# Fitting a nanobody to a DUF1893 domain

A phenylalanine, followed one helical turn later by another, marks the site studied here on the DUF1893 domain-containing protein of Haliovirga abyssi. Beside that helix run strands that mix hydrophobic and charged side chains.

Target sequence: MQDTMRILKNNEIIFRSRKKWIYPLFDAEIFIEKFNLNTEEIEIEDKIIGKAAAAFIIKMNVKKIYAHLLSELAKELLEKYNIEYKYDKIVKRINCKTEELFNKEDDVEKIVKILKERVKEN

Starting nanobody (VHH): QVQLQESGGGLVQAGGSLRLSCAASGTISRFLNMGWYRQAPGKERELVAGIVTAGLTGYADSVKSRFTISRDNAKNTVYLQMNSLKPEDTAVYYCAASDEFVEDDAYWGQGTQVTVSS

Predicted complex (target, then binder):
């Protein structure tokens, strides 16, 4: 699958991206707003969901996800916010800087704010 | 290689209607996202209406309820029905198509002029 991230509604793809890291979720946020989507009716499918991605998904008020690879840190945050999730594989931590940065941070608003700041710096 | 050709623009009095067409040289059903953008003189290009493969549609607030986007995959054509036109709708209208939501790799038409007189 060349897509790194998709949004599905009624098992149909309505959004796709091949961008890496958190960038597909930024685009997804814009898409959801412009098409006035009911976020309780959609599912996000992503190749890799770490804690940063989970926080962003929670902030977008999306209730259902499918991760090909999920971190336990992300899983704990998703459970805290009652997000329905499934995954193909799970690991303790994804080997990336944002997983390290947010290891001990559970404040979704703070995580998303920091992510948006880091994207602007790059 | 995909080419998009807009048609249906013209001069119309306020309150009137126009239907824009965007004919594609390839199968439009392969594009996840198609849409209409417009650009008035001295302004930035803006999204007017979008449609995805699943039939989900989205509209700019300024055209909501007045404009309707649709696609006919058998004819390889996307339409924009514009009703209750206002002078503020005067612009060049562009058709766009992409496999992704973001415009970066979209195919664009050359544009069709819509002029709405008072």
């Amino acid at each position: 699958m060349q897509d790194t991230m998709r949004i599905l509604k009624n098992n149909e793809i309505i959004f796709r991206s091949r961008k890496k890291w958190i960038y597909p979720l930024f685009d997804a946020e814009i898409f959801i707003e412009k098409f006035n989507l009911n976020t309780e009716e959609i599912e996000i499918e992503d190749k890799i969901i770490g804690k940063a991605a989970a926080a962003f998904i929670i902030k977008m008020n999306v209730k259902k996800i499918y991760a090909h690879l999920l971190s336990e840190l992300a899983k704990e945050l998703l459970e805290k916010y009652n997000i329905e999730y499934k995954y193909d594989k799970i690991v303790k931590r994804i080997n990336c800087k944002t997983e390290e940065l947010f290891n001990k941070e559970d404040d979704v608003e703070k995580i998303v704010k920091i992510l948006k700041e880091r994207v602007k710096e790059n | 290689q995909v080419q998009l050709q807009e048609s249906g623009g013209g001069l119309v009095q306020a309150g009137g209607s126009l239907r824009l067409s965007c004919a594609a040289s390839g199968t439009i059903s392969r594009f996840l996202n198609m849409g209409w953008y417009r650009q008035a003189p001295g302004k930035e290009r803006e999204l007017v209406a979008g449609i995805v493969t699943a039939g989900l549609t989205g509209y700019a607030d300024s055209v909501k309820s007045r404009f309707t986007i649709s696609r006919d995959n058998a004819k390889n054509t996307v339409y924009l029905q514009m009703n209750s036109l206002k002078p503020e709708d005067t612009a060049v209208y562009y058709c766009a198509a992409s496999d992704e939501f973001v415009e970066d790799d979209a195919y664009w038409g050359q544009g069709t002029q819509v002029t709405v007189s008072s």

Nothing was measured: the structures were modelled, and the binding outcomes were estimated by computation from those models. Numbering is sequential along each chain and follows no antibody scheme. Every substitution was in the binder, and each variant was compared with the parent, the best design up to that point.

1. The first variant was V52I+V102F+A106R. In CDR2, Val52 lay against target Ile14, Phe31 and Phe35. In CDR3, Val102 met target Lys19 and Asp27, while Ala106 had no steady partner. Predicted affinity decreased, and the starting design remained the parent. No reliable binding arrangement emerged. All three side chains had grown, so crowding was a possible cause.

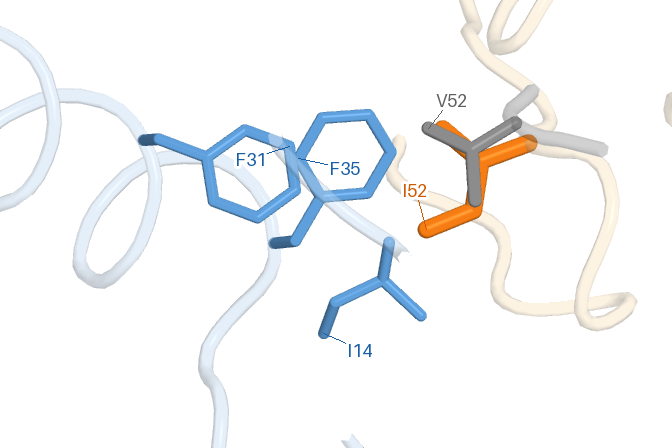
V52I beside target Ile14, Phe31 and Phe35, with the old side chain gray, the new one orange and target residues blue. Throughout, dashed lines are the polar contacts of just the one model drawn; the description keeps to bonds found in a majority of the models.

2. In N33I+V52T+E100F, Val52 changed again, along with CDR1 Asn33, which grazed target Phe35, and CDR3 Glu100, which formed a salt bridge with target Arg18. The calculation favored this variant, and it became the parent. Ile33 packed against Phe35, Thr52 kept Phe31, and Phe100 lay along target Arg16, Ser17 and Arg18. Binder Tyr59 gained a backbone hydrogen bond with target Lys34. Added nonpolar contact may have outweighed the lost bridge, though no substitution could be credited alone.

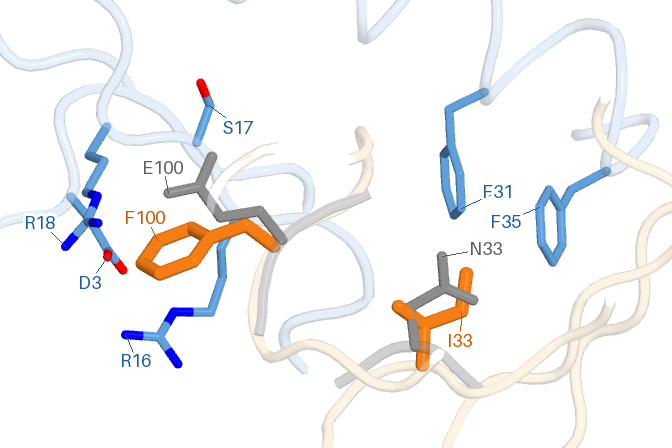
E100F and N33I with target Arg16, Ser17, Arg18, Phe31 and Phe35.

3. R30S+A54V+F100G altered CDR1 Arg30, which had no steady contact, CDR2 Ala54, which brushed target Glu12, and Phe100 on the target's strand. The predicted effect was negative, and the parent was kept. Val54 packed against Glu12, but Gly100 only skimmed the strand. Binder Asp105 lost its salt bridge to target Arg18, and binder Asp104 neared target Asp27, so poorer charge pairing may have contributed.

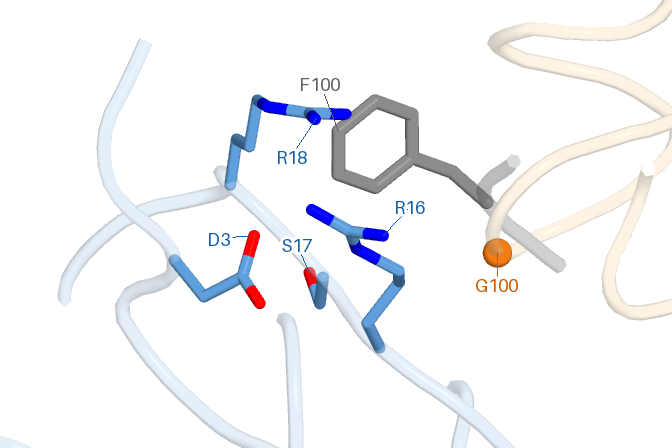
F100G beside target Arg16, Ser17 and Arg18.

4. I33M+F101L+V102A replaced Ile33, on target Phe35; CDR3 Phe101, among target Phe15, Asp27, Ile30 and Phe31; and Val102, by target Lys19 and Asp27. The variant was expected to be a much weaker binder and was dropped. The model could not place it with confidence. Shrinking two neighbouring CDR3 side chains may have left the hydrophobic patch underfilled.

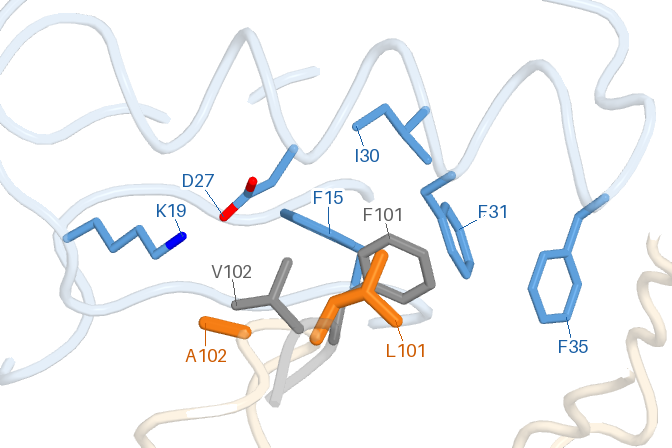
F101L and V102A with target Phe15, Lys19, Asp27, Ile30 and Phe31.

5. Next came L32V+T52V+D105E. CDR1 Leu32 covered target Ile14, Phe15 and Arg16, Thr52 touched target Phe31, and CDR3 Asp105 paired with target Arg18. The combination was predicted to weaken binding and was set aside. Val52 reached Ile14, Phe31 and Phe35, but the shorter Val32 lost Phe15, and Glu105 hardly met Arg18. Those losses plausibly outweighed the extra packing.

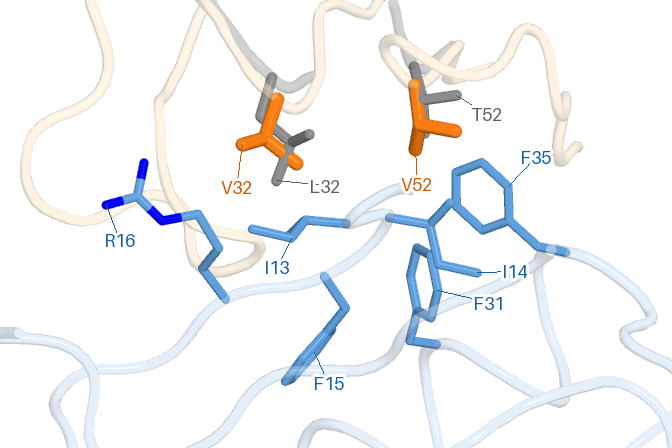
L32V and T52V with target Ile14, Phe15, Arg16, Phe31 and Phe35.

6. G50L+A54L+L56F lay wholly in CDR2, where Gly50 grazed target Phe35, Ala54 grazed target Glu12, and Leu56 rested on target Ile14 and Leu37. Predicted affinity decreased sharply, leaving the parent in place. No dependable complex was obtained, perhaps because the loop could not accommodate three larger side chains together.

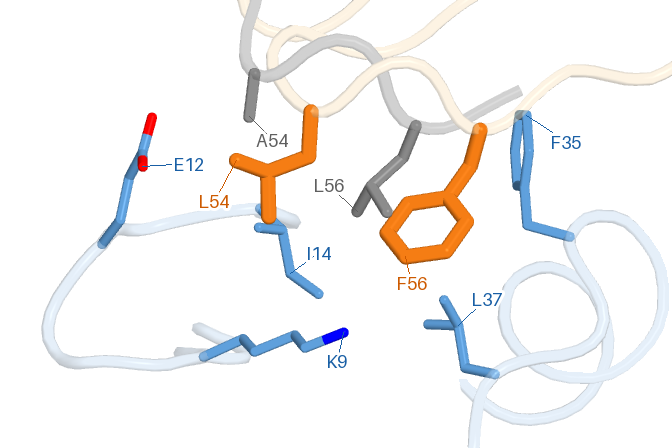
L56F and A54L near target Glu12, Ile14 and Leu37.

7. A54V+S98G+F100G revisited Ala54, near target Glu12, and Phe100, along target Arg16 to Arg18, and also changed CDR3 Ser98, which had no steady partner. This variant was expected to be a stronger binder and became the parent. Val54 met target Ile14, Ile33 reached target Phe31, and binder Asp99 formed a backbone hydrogen bond with Arg16, although Phe101 lost some packing. Variant 3 had shared A54V+F100G, so the difference lay in adding S98G or keeping Arg30. Glycine at 98 may have let the loop settle against the strand.

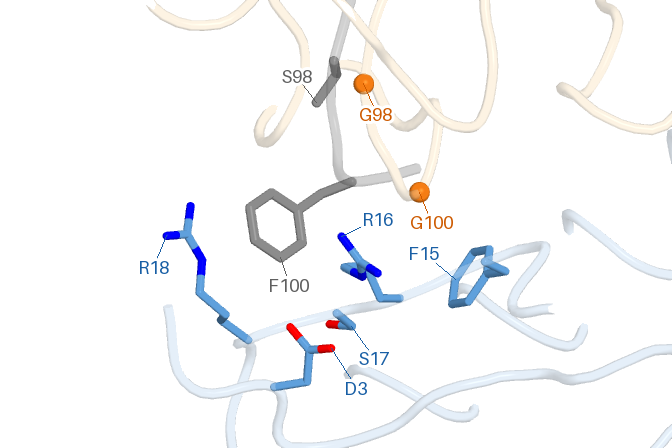
F100G and S98G near target Phe15, Arg16, Ser17 and Arg18.

8. I33L+G100A+D104E changed Ile33, on target Phe31; Gly100, just touching target Phe15 and Arg16; and CDR3 Asp104, salt-bridged to target Lys19. It was disfavored by the calculation and discarded. Leu33 shifted to target Phe35, Ala100 only brushed Arg16, and Glu104 touched Lys19 without bridging. The backbone bond from binder Asp99 to Arg16 also disappeared, suggesting a poorer fit along the strand.

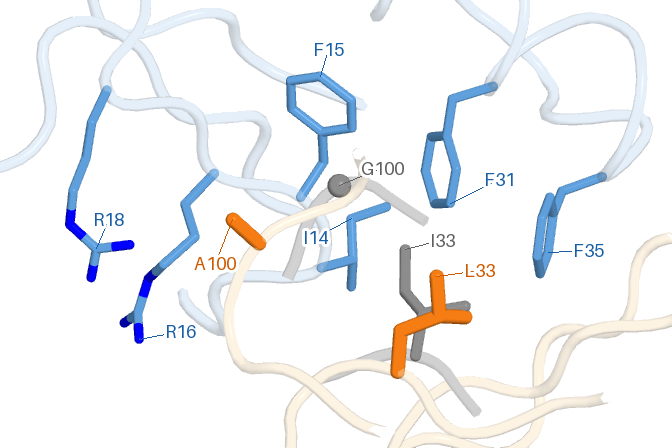
I33L and G100A with target Phe15, Arg16, Phe31 and Phe35.

9. In I33V+V54F+G58V, the outgoing Ile33 touched target Phe31, Val54 touched target Ile14, and CDR2 Gly58 skimmed target Lys34 and Phe35. The predicted effect was strongly negative, so the parent stood. With no trustworthy placement, contacts could not explain the result. A gap at 33 and excess bulk at 54 were both possibilities.

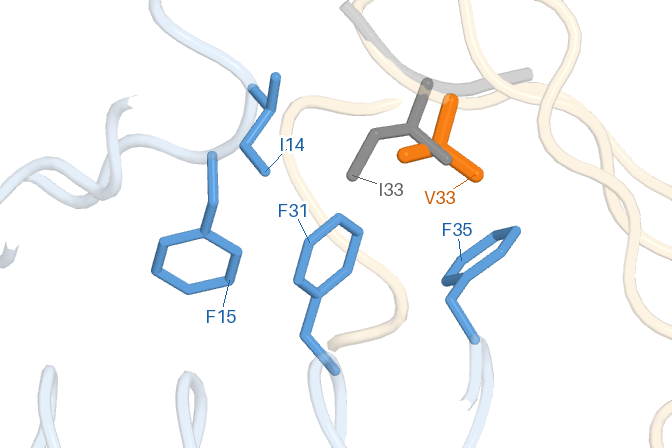
I33V near target Ile14, Phe15, Phe31 and Phe35.

10. V54A+Y59M+V102T replaced Val54, against target Ile14; CDR2 Tyr59, lightly touching target Lys34; and Val102, against target Asp27. Predicted affinity decreased, and the variant was not kept. Met59 and Thr102 made much the same contacts as before, but Ala54 lost Ile14. Binder Thr52 also left target Phe31 and Phe35, and Leu32 left target Arg16, suggesting that packing had loosened.

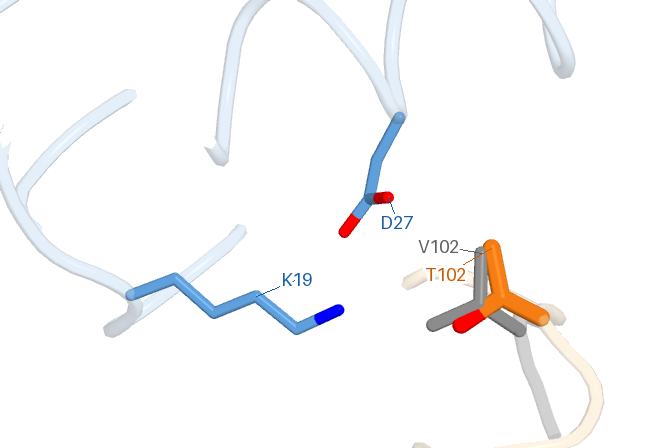
V102T beside target Lys19 and Asp27.

11. I28D+D104E changed CDR1 Ile28, which had no steady contact, and Asp104, paired with target Lys19. The pair was predicted to strengthen binding and was carried forward. Asp28 likewise lacked a partner, Glu104 kept the salt bridge, and binder Phe101 regained target Ile30. The longer acid may have given CDR3 room to adjust, but it had also appeared in variant 8, and the contacts explained little of the gain.

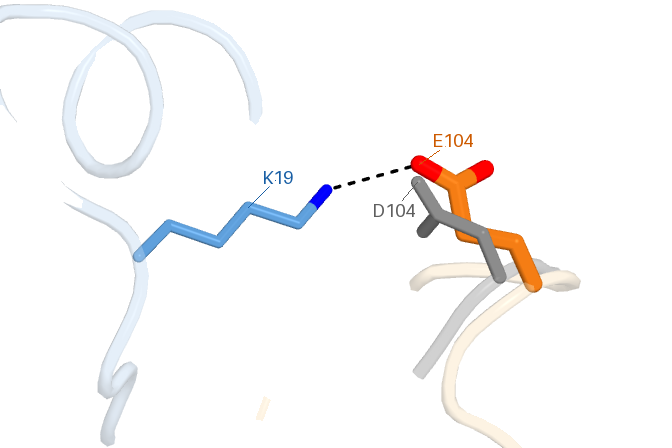
D104E beside target Lys19.

12. G58V added a side chain where Gly58 had only skimmed target Lys34 and Phe35. Predicted affinity increased, making this the parent. Val58 packed against both, while the binder's framework Leu47 lost contact with Lys34. This substitution alone accounted for the gain, probably because a small branched group covered the aromatic ring and the lysine's hydrocarbon stem.

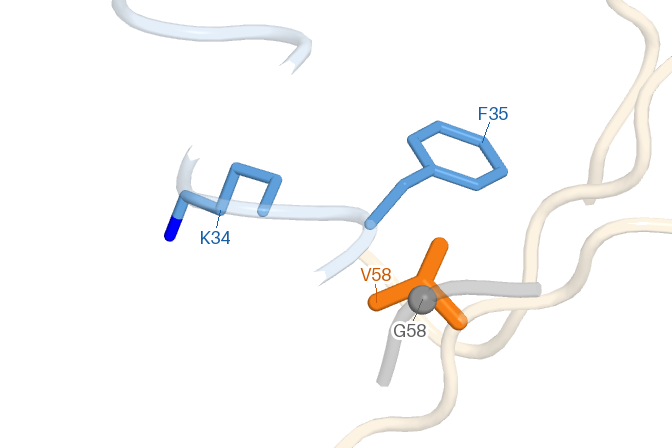
G58V beside target Lys34 and Phe35.

13. T52I+V58Y+F101L altered three residues facing the target's helix: Thr52 on Phe31 and Phe35, Val58 on Lys34 and Phe35, and Phe101 on all three. The calculation strongly disfavored it, and it was abandoned. Ile52 and Tyr58 kept their partners, but Leu101 packed only against target Ile30. Binder Val102 lost target Asp27, and Asp105 lost a salt bridge to target Lys19. Removing the ring at 101 was a likely cause, as in variant 4, though neither isolated it.

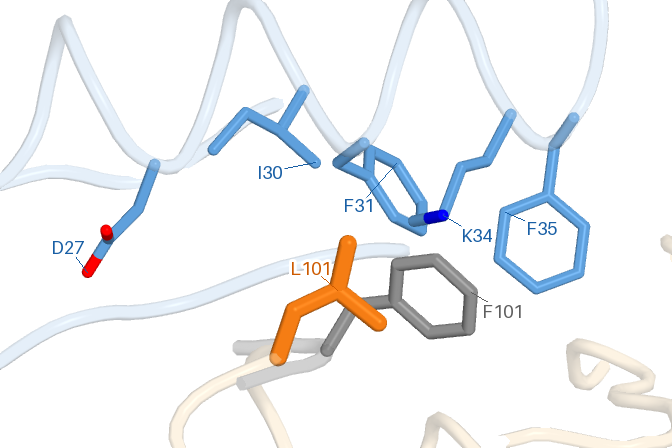
F101L with target Ile30, Phe31, Lys34 and Phe35.

14. V58I+G100N+F101M again changed Val58 and Phe101 on the target's helix, together with Gly100, which brushed target Phe15, Arg16 and Asp27. The variant was expected to be a weaker binder, and the parent was retained. Ile58 and Met101 preserved their contacts, and Asn100 packed against Phe15, so no lost contact explained the outcome. Flexible methionine may have matched the target's phenylalanines less well than a rigid ring.

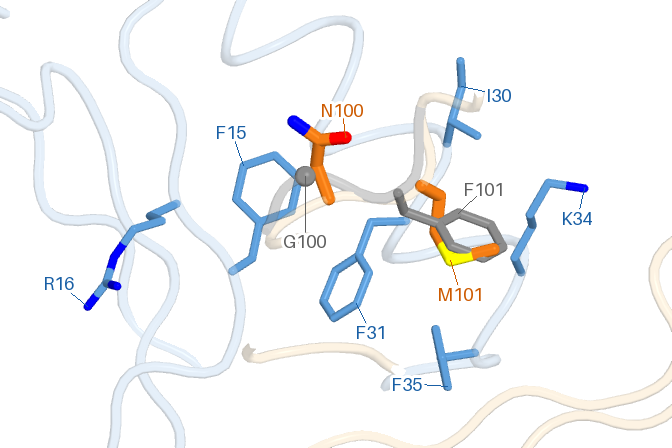
F101M and G100N with target Phe15, Phe31, Lys34 and Phe35.

15. I33Y replaced only Ile33, which lay against target Phe31. It was predicted to weaken binding greatly and was dropped. Tyr33 met target Phe35 instead, and a new salt bridge from binder Glu104 to target Lys19 did not compensate. The position seemed sensitive to shape, with a long phenolic side chain a poor stand-in for compact isoleucine.

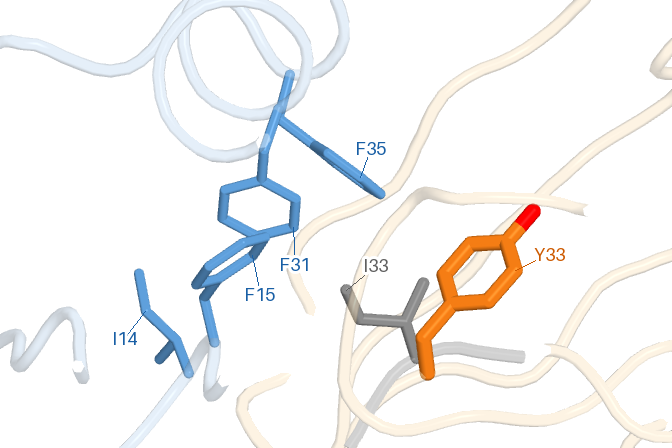
I33Y near target Phe31 and Phe35.

16. R30N+V58G+G100D changed binder Arg30, still without a steady partner; Val58, on target Lys34 and Phe35; and Gly100, grazing target Phe15, Arg16 and Asp27. The predicted effect was positive, and this became the parent. Asn30 made no steady contact, and Gly58 gave up its packing as binder Leu47 returned to Lys34. Asp100 packed against target Phe15 and Ser17 despite the like charge of nearby Asp27. That fit may have helped, but the three effects could not be separated.

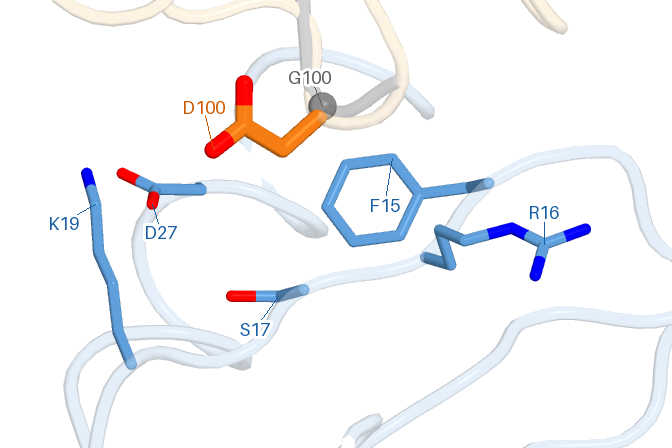
G100D with target Phe15, Arg16, Ser17 and Asp27.

17. Y59D replaced Tyr59, whose contact with target Lys34 was marginal. Predicted affinity was essentially unchanged, and the parent was kept. Asp59 was equally marginal and formed no salt bridge, suggesting that this side chain contributed little to the interface.

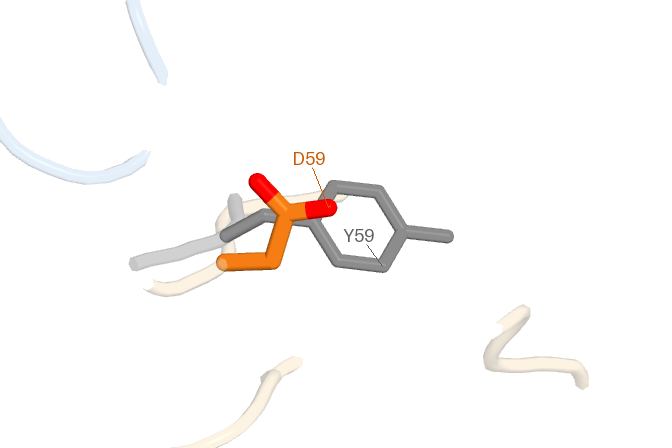
Y59D, with no target residue close enough to be drawn.

18. N30R+I33N+D100E changed Asn30, which lacked a partner; Ile33, on target Phe31; and Asp100, against target Phe15 and Ser17. The variant was expected to be a far weaker binder and was discarded. It could not be positioned reliably. Losing the hydrophobic side chain at 33 was a plausible cause, though the longer acid at 100 or the restored arginine could have contributed.

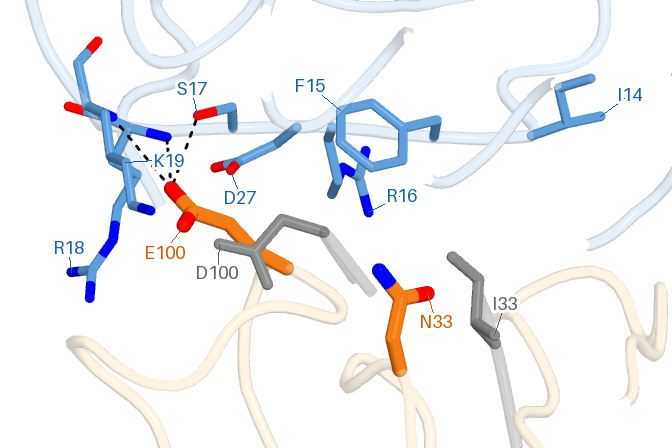
D100E and I33N near target Ile14, Phe15, Ser17 and Asp27.

The best design was variant 16, which differed from the start by I28D+R30N+N33I+V52T+A54V+S98G+E100D+D104E. Its interface was modelled with confidence, and it was predicted to bind far more strongly than the starting nanobody.

Final sequence: QVQLQESGGGLVQAGGSLRLSCAASGTDSNFLIMGWYRQAPGKERELVAGITTVGLTGYADSVKSRFTISRDNAKNTVYLQMNSLKPEDTAVYYCAAGDDFVEEDAYWGQGTQVTVSS

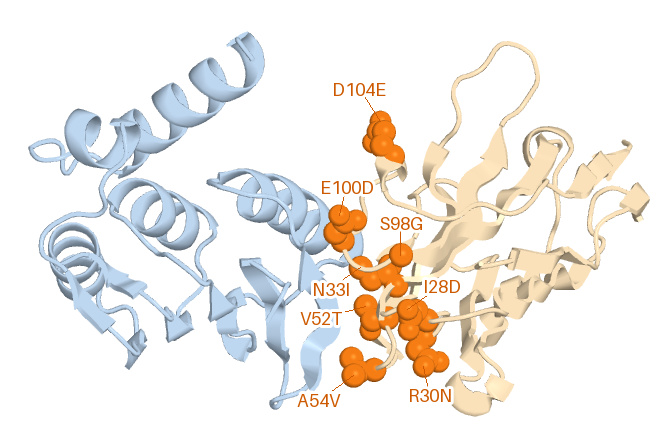
The final complex, with the target pale blue, the binder pale orange and side chains that differ from the start as orange spheres.

The predictions favored close hydrophobic cover of the target's helix: an aromatic Phe101 against Ile30, Phe31, Lys34 and Phe35, a branched Ile33 against Phe31, and a small Thr52 against both rings. Binder Leu47 covered Lys34, and valine at 58 helped in one background but was dispensable.

Along the target's strands and adjoining loops, they favored aliphatic side chains, with Leu32 over Ile13 to Arg16, Val54 by Glu12 and Ile14, and Leu56 by Lys9 and Leu37. In CDR3, the preferred design had glycine at 98, a backbone bond from Asp99 to target Arg16, a short Asp100 by Phe15 and Ser17, Val102 against Asp27, and an acidic Asp105 paired with Lys19.

The clearest thing to avoid was tyrosine at binder position 33. Variants that otherwise replaced Ile33, removed the ring at 101, shortened Leu32 or put bulky residues into CDR2 were also disfavored, though always alongside other substitutions.